Side-chain changes in a minibinder for a YgjP-like protein

The starting design is a 70-residue minibinder that sets two helices and their connecting loop against a YgjP-like metallopeptidase domain-containing protein from Anaerovibrio.

Target: MRKAIRNLAAGHPMPYRGVTYSLEIRKTLDKPQVKIDGDRLKVNFYKDHPEVPVQVPLVKWYRRRAQHYIISRTAYWSEEMGVSFNKIFIKDQDSRWGSCSSLRNLNFNWRIIMAPDEVIDYLLIHELAHLKEMNHSAAFWKLVSQYDPKYKLHRQWLKDNGKAIFLLLPKLPVSLLDSIFFHVD

Starting binder: SREEELEDFRTELRNLFPVMYYVVQDYTAAKASGEDDEDAFTDEEYEKAVKAFFEQLPELINKYSGVLFN

The binder's first helix runs from target Arg2 across a hydrophobic patch at Val174, Leu176 and Leu177, and on toward Tyr46. Its acidic loop faces target Lys31, Lys60, Arg64 and Arg65, while its second helix covers target Ile180.

All structures and outcomes are computed rather than measured, with each effect judged by comparing the scores of predicted interfaces. Each variant is made from the running best, and its changes carry forward only if it ranks better.

Problem: What does Asp37→Glu do in the binder's loop?

Solution: The ranking is about the same. Either acid forms a salt bridge with target Lys31, so the extra length seems to add little.

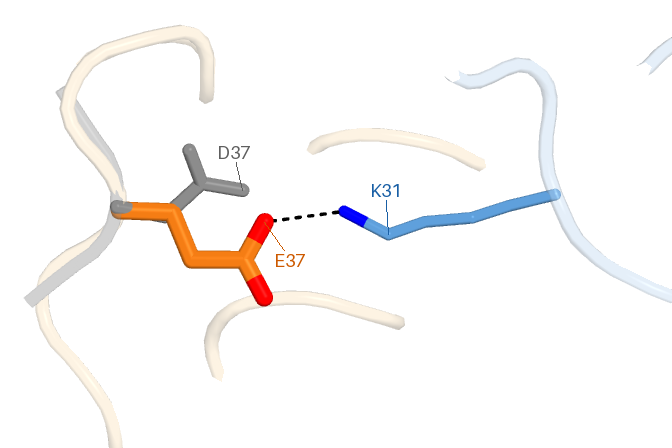
Asp37→Glu beside target Lys31, with the old side chain gray, the new one orange and target residues blue. The close-ups each come from a single predicted structure, whose polar contacts are dashed; only those that persist from model to model count as bonds in the text.

Problem: How does Lys48→Ile fare in the second helix?

Solution: It gives a predicted gain and becomes the running best. Lysine only grazes target Ser179, whereas isoleucine rests against it. A compact, branched side chain may fit this surface better than a flexible charged one, although binder Gln56 loses contact with target Leu176.

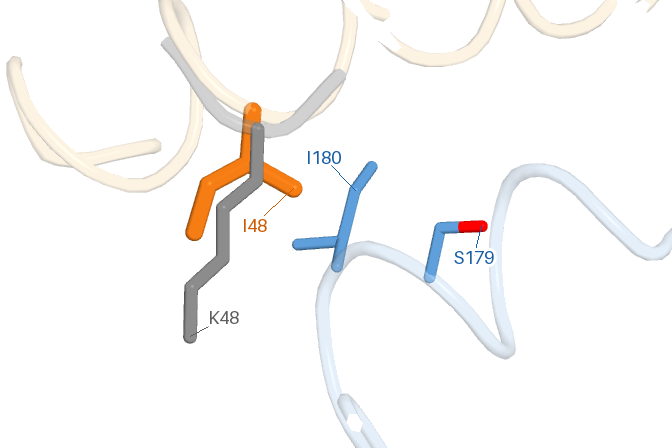
Lys48→Ile with target Ser179 and Ile180.

Problem: What follows from Tyr22→Phe in the first helix?

Solution: Predicted binding is essentially unchanged, so tyrosine stays. Without its hydroxyl, the ring keeps target Val56 and Pro57, leaves Pro32 and Val52, and reaches Lys60. The hydroxyl appears dispensable here.

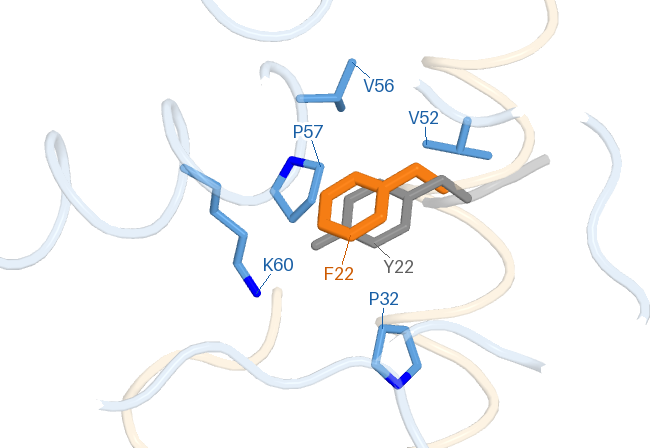
Tyr22→Phe among target Pro32, Val52, Val56, Pro57 and Lys60.

Problem: What happens with Glu45→Gln and Gln56→Ser, both in the second helix?

Solution: The variant ranks worse. Neutralizing position 45 removes its salt bridge to target Arg64 and loosens its contact with Ile180. The short serine loses glutamine's hydrogen bonds to target Ser175 and Ser179. Either change could be responsible.

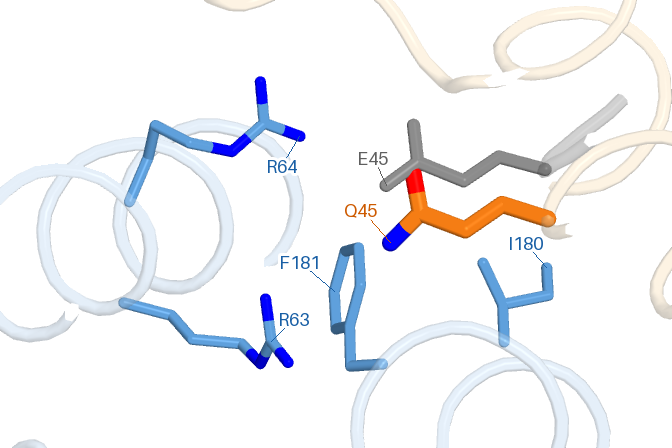
Glu45→Gln near target Arg63, Arg64, Ile180 and Phe181.

Problem: How do Asp37→Leu in the loop and Ala52→Gly in the second helix fare together?

Solution: Predicted binding is weaker. Leucine touches target Lys31 but cannot keep the salt bridge. Glycine gives up a faint contact with target Ser179 and may also destabilize the helix, so the cause is unresolved.

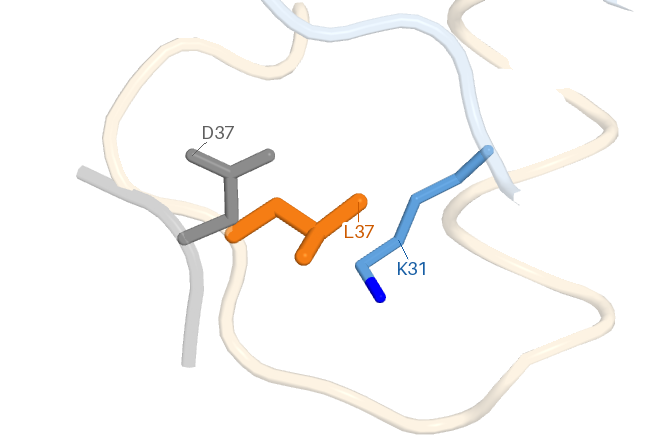
Asp37→Leu beside target Lys31.

Problem: What is the effect of Pro18→Ala in the first helix?

Solution: This variant is superior by the score and becomes the running best. Both residues only skim target Glu51 and Val52, with alanine also brushing Pro53, so direct contacts explain little. Removing a proline may relax the helix. Elsewhere, binder Ile48 now reaches target Ile180 and His183.

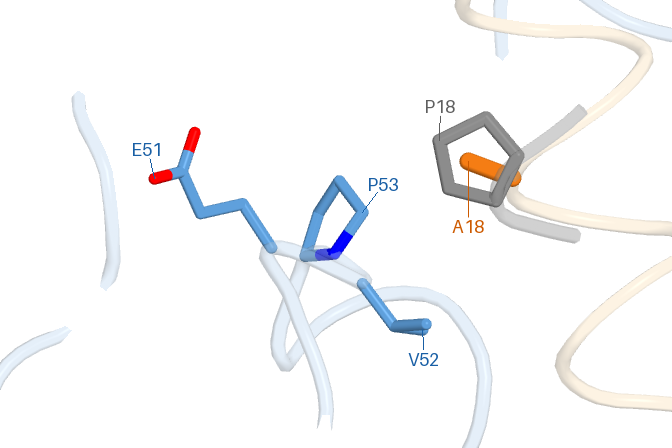
Pro18→Ala with target Glu51, Val52 and Pro53.

Problem: How does the loop respond to Ala40→Ile?

Solution: The result is a predicted loss. The backbone hydrogen bonds that link binder positions 39 and 40 to target Arg64 both disappear. The bulkier, branched side chain probably disturbs the loop shape that supports them.

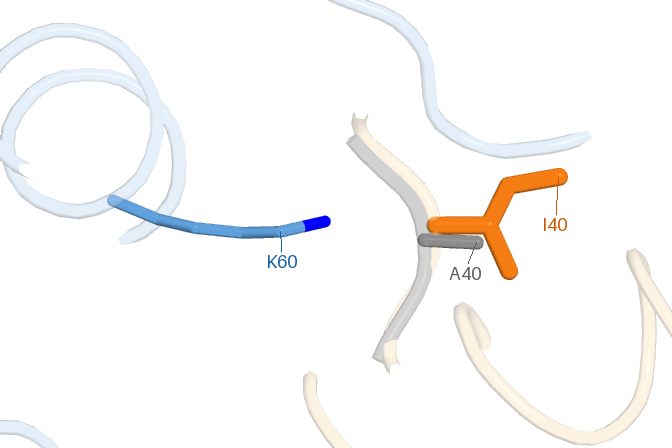
Ala40→Ile near target Lys60.

Problem: What does Tyr21→Gln do in the first helix?

Solution: The ranking holds level, and tyrosine remains. Its ring lies against target His49 and Pro50, while glutamine instead hydrogen-bonds to His49, apparently an even trade.

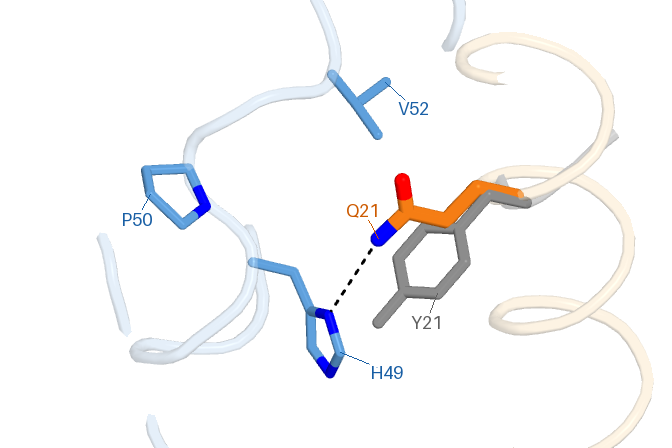
Tyr21→Gln with target His49, Pro50 and Val52.

Problem: What comes of pairing Tyr21→Glu in the first helix with Gln56→Tyr in the second?

Solution: The pair is inferior by the score. Glutamate hydrogen-bonds to target His49 and still meets Pro50. The new tyrosine touches target Ser175 without glutamine's hydrogen bond, and binder Ile48 slips off target Ile180. These losses may matter, but so may the added charge.

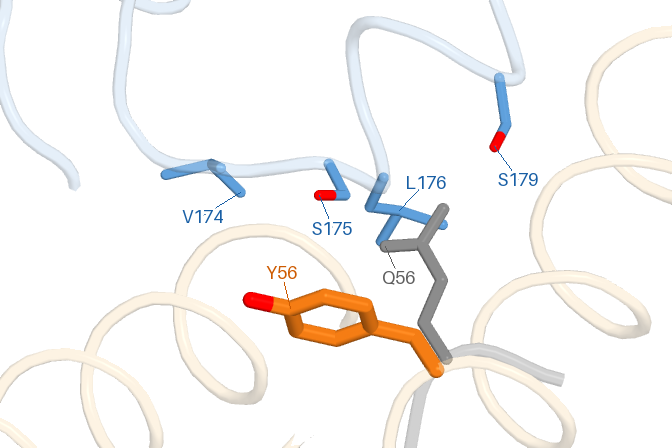
Gln56→Tyr beside target Val174, Ser175, Leu176 and Ser179.

Problem: Where does Ile48→Leu in the second helix rank?

Solution: It roughly ties with the running best, which keeps isoleucine. Leucine retains the contact with target His183 but drops Ile180, suggesting some freedom in the shape of this hydrophobic side chain.

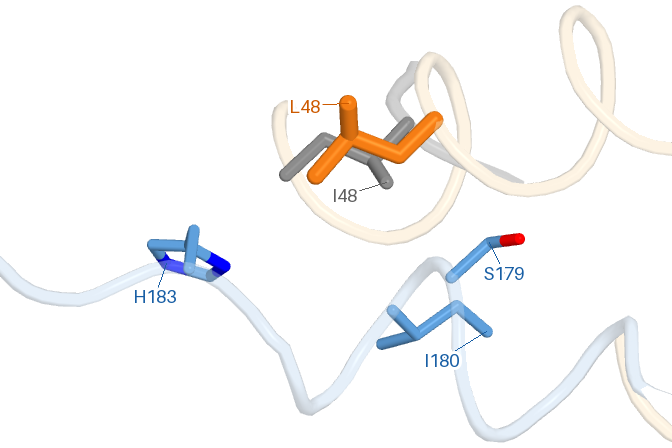
Ile48→Leu with target Ser179, Ile180 and His183.

Problem: What do Val19→Tyr and Asp26→Trp do in the first helix?

Solution: They bring a large predicted loss. Valine nestles among target Val56, Val174, Leu176 and Leu177; tyrosine loses Val56 and Leu176 while reaching Val52. Tryptophan trades the salt bridge with target Lys60 for contact with Pro32. Crowding and the lost charge pair are both plausible causes.

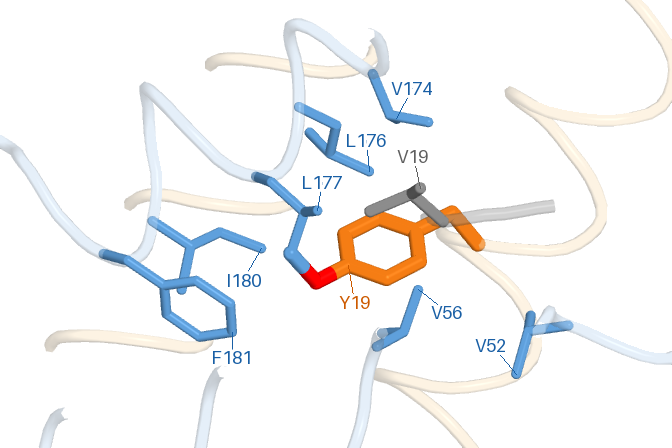
Val19→Tyr among target residues including Val52, Val56, Val174, Leu176 and Leu177.

Problem: How does Tyr22→Met fare in the first helix?

Solution: It ranks worse. Methionine keeps target Val56, Pro57 and Lys60 but loses Pro32 and Val52. Phenylalanine has that same reduced set in the earlier variant without penalty, so the ring's rigid, flat shape may be what counts.

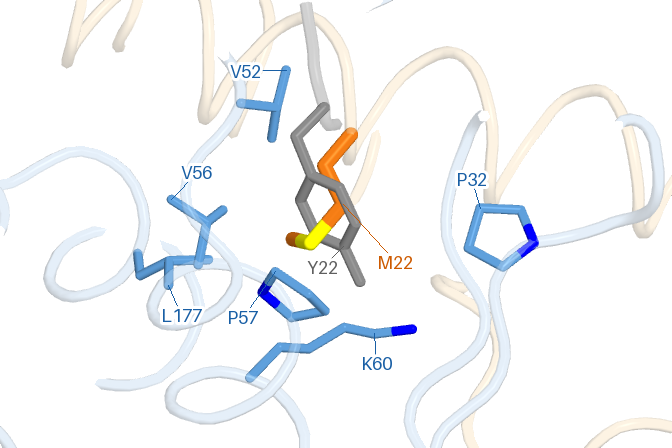
Tyr22→Met with target Pro32, Val52, Val56, Pro57, Lys60 and Leu177.

Problem: What happens when Tyr22→Phe accompanies Gln25→Leu in the first helix?

Solution: Predicted binding is stronger, and both changes enter the running best. Phenylalanine keeps all of tyrosine's target partners except Pro32. Leucine leaves target His49 but stays against Tyr46, whose ring may suit a nonpolar neighbor. Binder Asn15 also gains a hydrogen bond to the backbone of target Ile5. The earlier tie for phenylalanine hints that leucine contributes, but leucine is never tested alone.

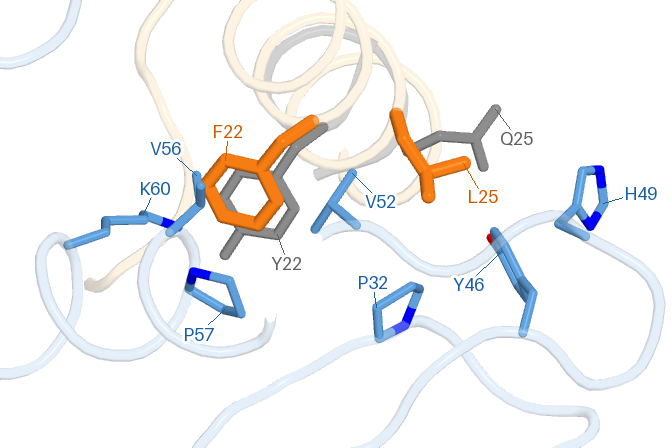
Tyr22→Phe and Gln25→Leu with target residues including Tyr46, Val52, Val56, Pro57 and Lys60.

Problem: What is the effect of Asp8→Lys with Phe22→Tyr, both in the first helix?

Solution: Together they give a predicted loss. Aspartate touches target Met1 and Arg2 and hydrogen-bonds to the latter's backbone, while lysine finds no lasting partner. Position 22 keeps its contacts. Repulsion between lysine and target Arg2 is a reasonable guess, though the two changes are not separated.

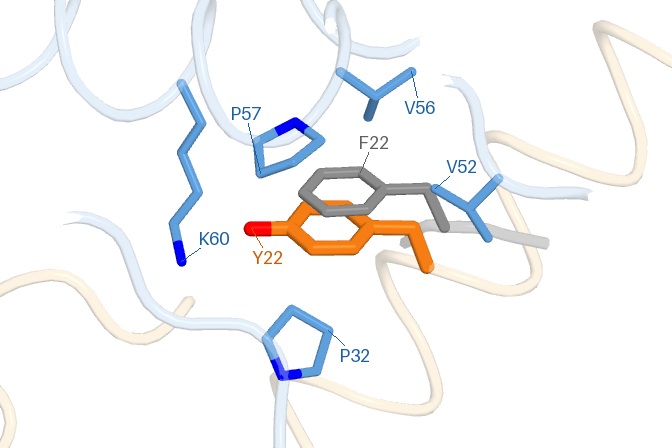
Phe22→Tyr among target Pro32, Val52, Val56, Pro57 and Lys60.

Problem: How do Glu38→Asp and Asp39→Phe fare in the loop?

Solution: The variant is inferior by the score. Position 38 loses only a glancing contact with target Arg64. Phenylalanine preserves the backbone hydrogen bonds and lies against target Arg64, Arg65 and His68, but forfeits the salt bridge to Arg65, which may outweigh the added contact.

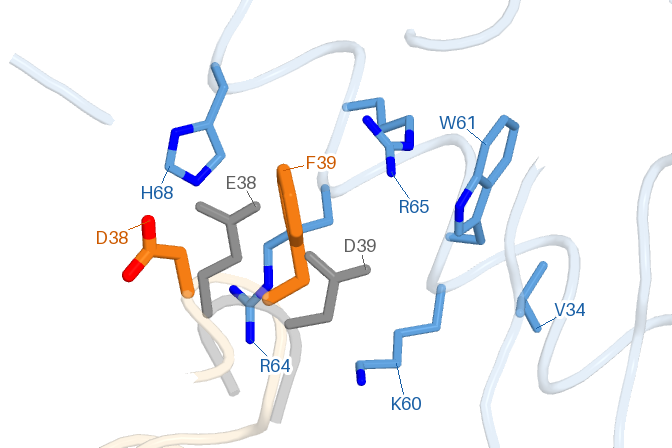
Glu38→Asp and Asp39→Phe near target residues including Lys60, Arg64, Arg65 and His68.

Problem: What does Asp8→Ser do in the first helix?

Solution: There is no appreciable predicted change, and aspartate stays. Serine scarcely reaches target Arg2, so aspartate's contacts with target Met1 and Arg2 appear to be optional.

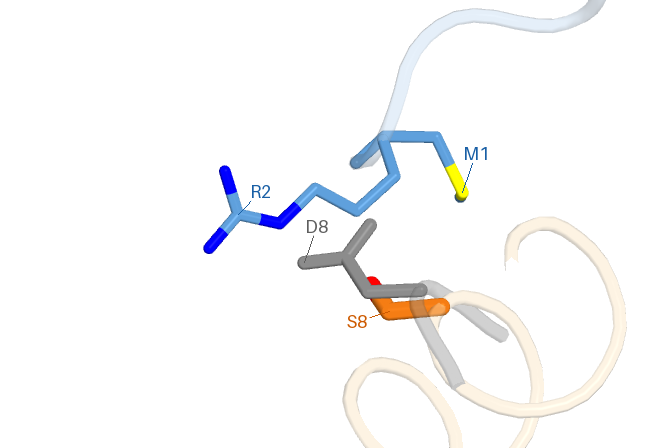
Asp8→Ser beside target Met1 and Arg2.

Problem: How does Asn15→Glu fare in the first helix?

Solution: Predicted binding is weaker. Glutamate gains a salt bridge with target Arg2 and keeps Ile5 and Pro173, but loses Val174 and the hydrogen bond to the Lys3 backbone. Asparagine's amide both donates and accepts hydrogen bonds, which probably suits this exposed backbone better than a carboxylate that only accepts.

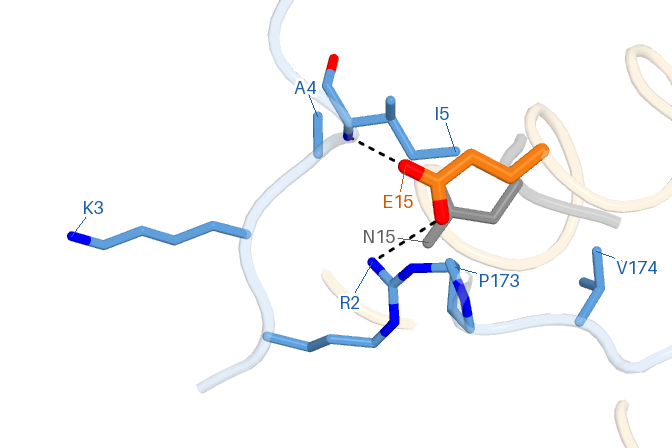
Asn15→Glu with target Arg2, Lys3, Ala4, Ile5, Pro173 and Val174.

The overall best design carries Lys48→Ile, Pro18→Ala, Tyr22→Phe and Gln25→Leu. It ranks far better than the start, and its interface is predicted with confidence.

Final binder: SREEELEDFRTELRNLFAVMYFVVLDYTAAKASGEDDEDAFTDEEYEIAVKAFFEQLPELINKYSGVLFN

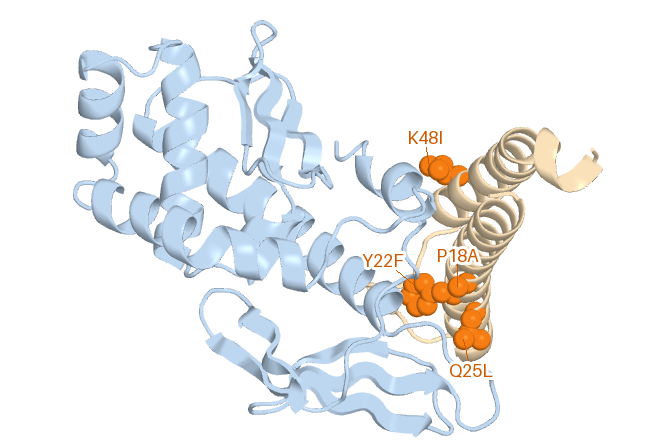
The final complex, with the target pale blue, the binder pale orange and side chains that differ from the start as orange spheres.

Against this target, the predictions favor a closely fitted hydrophobic center: a small nonpolar residue at binder position 19, an aromatic ring at 22, leucine at 25 alongside that phenylalanine, and isoleucine or leucine at 48. Alanine is preferred to proline at 18. Around this center, the favored design keeps binder Asn15 on the target's backbone, Gln56 at target Ser175, a small Ala40 in the loop, and acids at 26, 37, 39 and 45 facing target Lys31, Lys60, Arg64 and Arg65. The case for these acids, and for positions 19, 25 and 56, rests on paired changes and is less certain.

Binder position 8 tolerates serine, 21 glutamine and 37 glutamate. The predictions argue against methionine at 22, glutamate at 15 and isoleucine at 40, and more tentatively against a large ring at 19, a positive charge at 8, or trading salt bridges for hydrophobic bulk.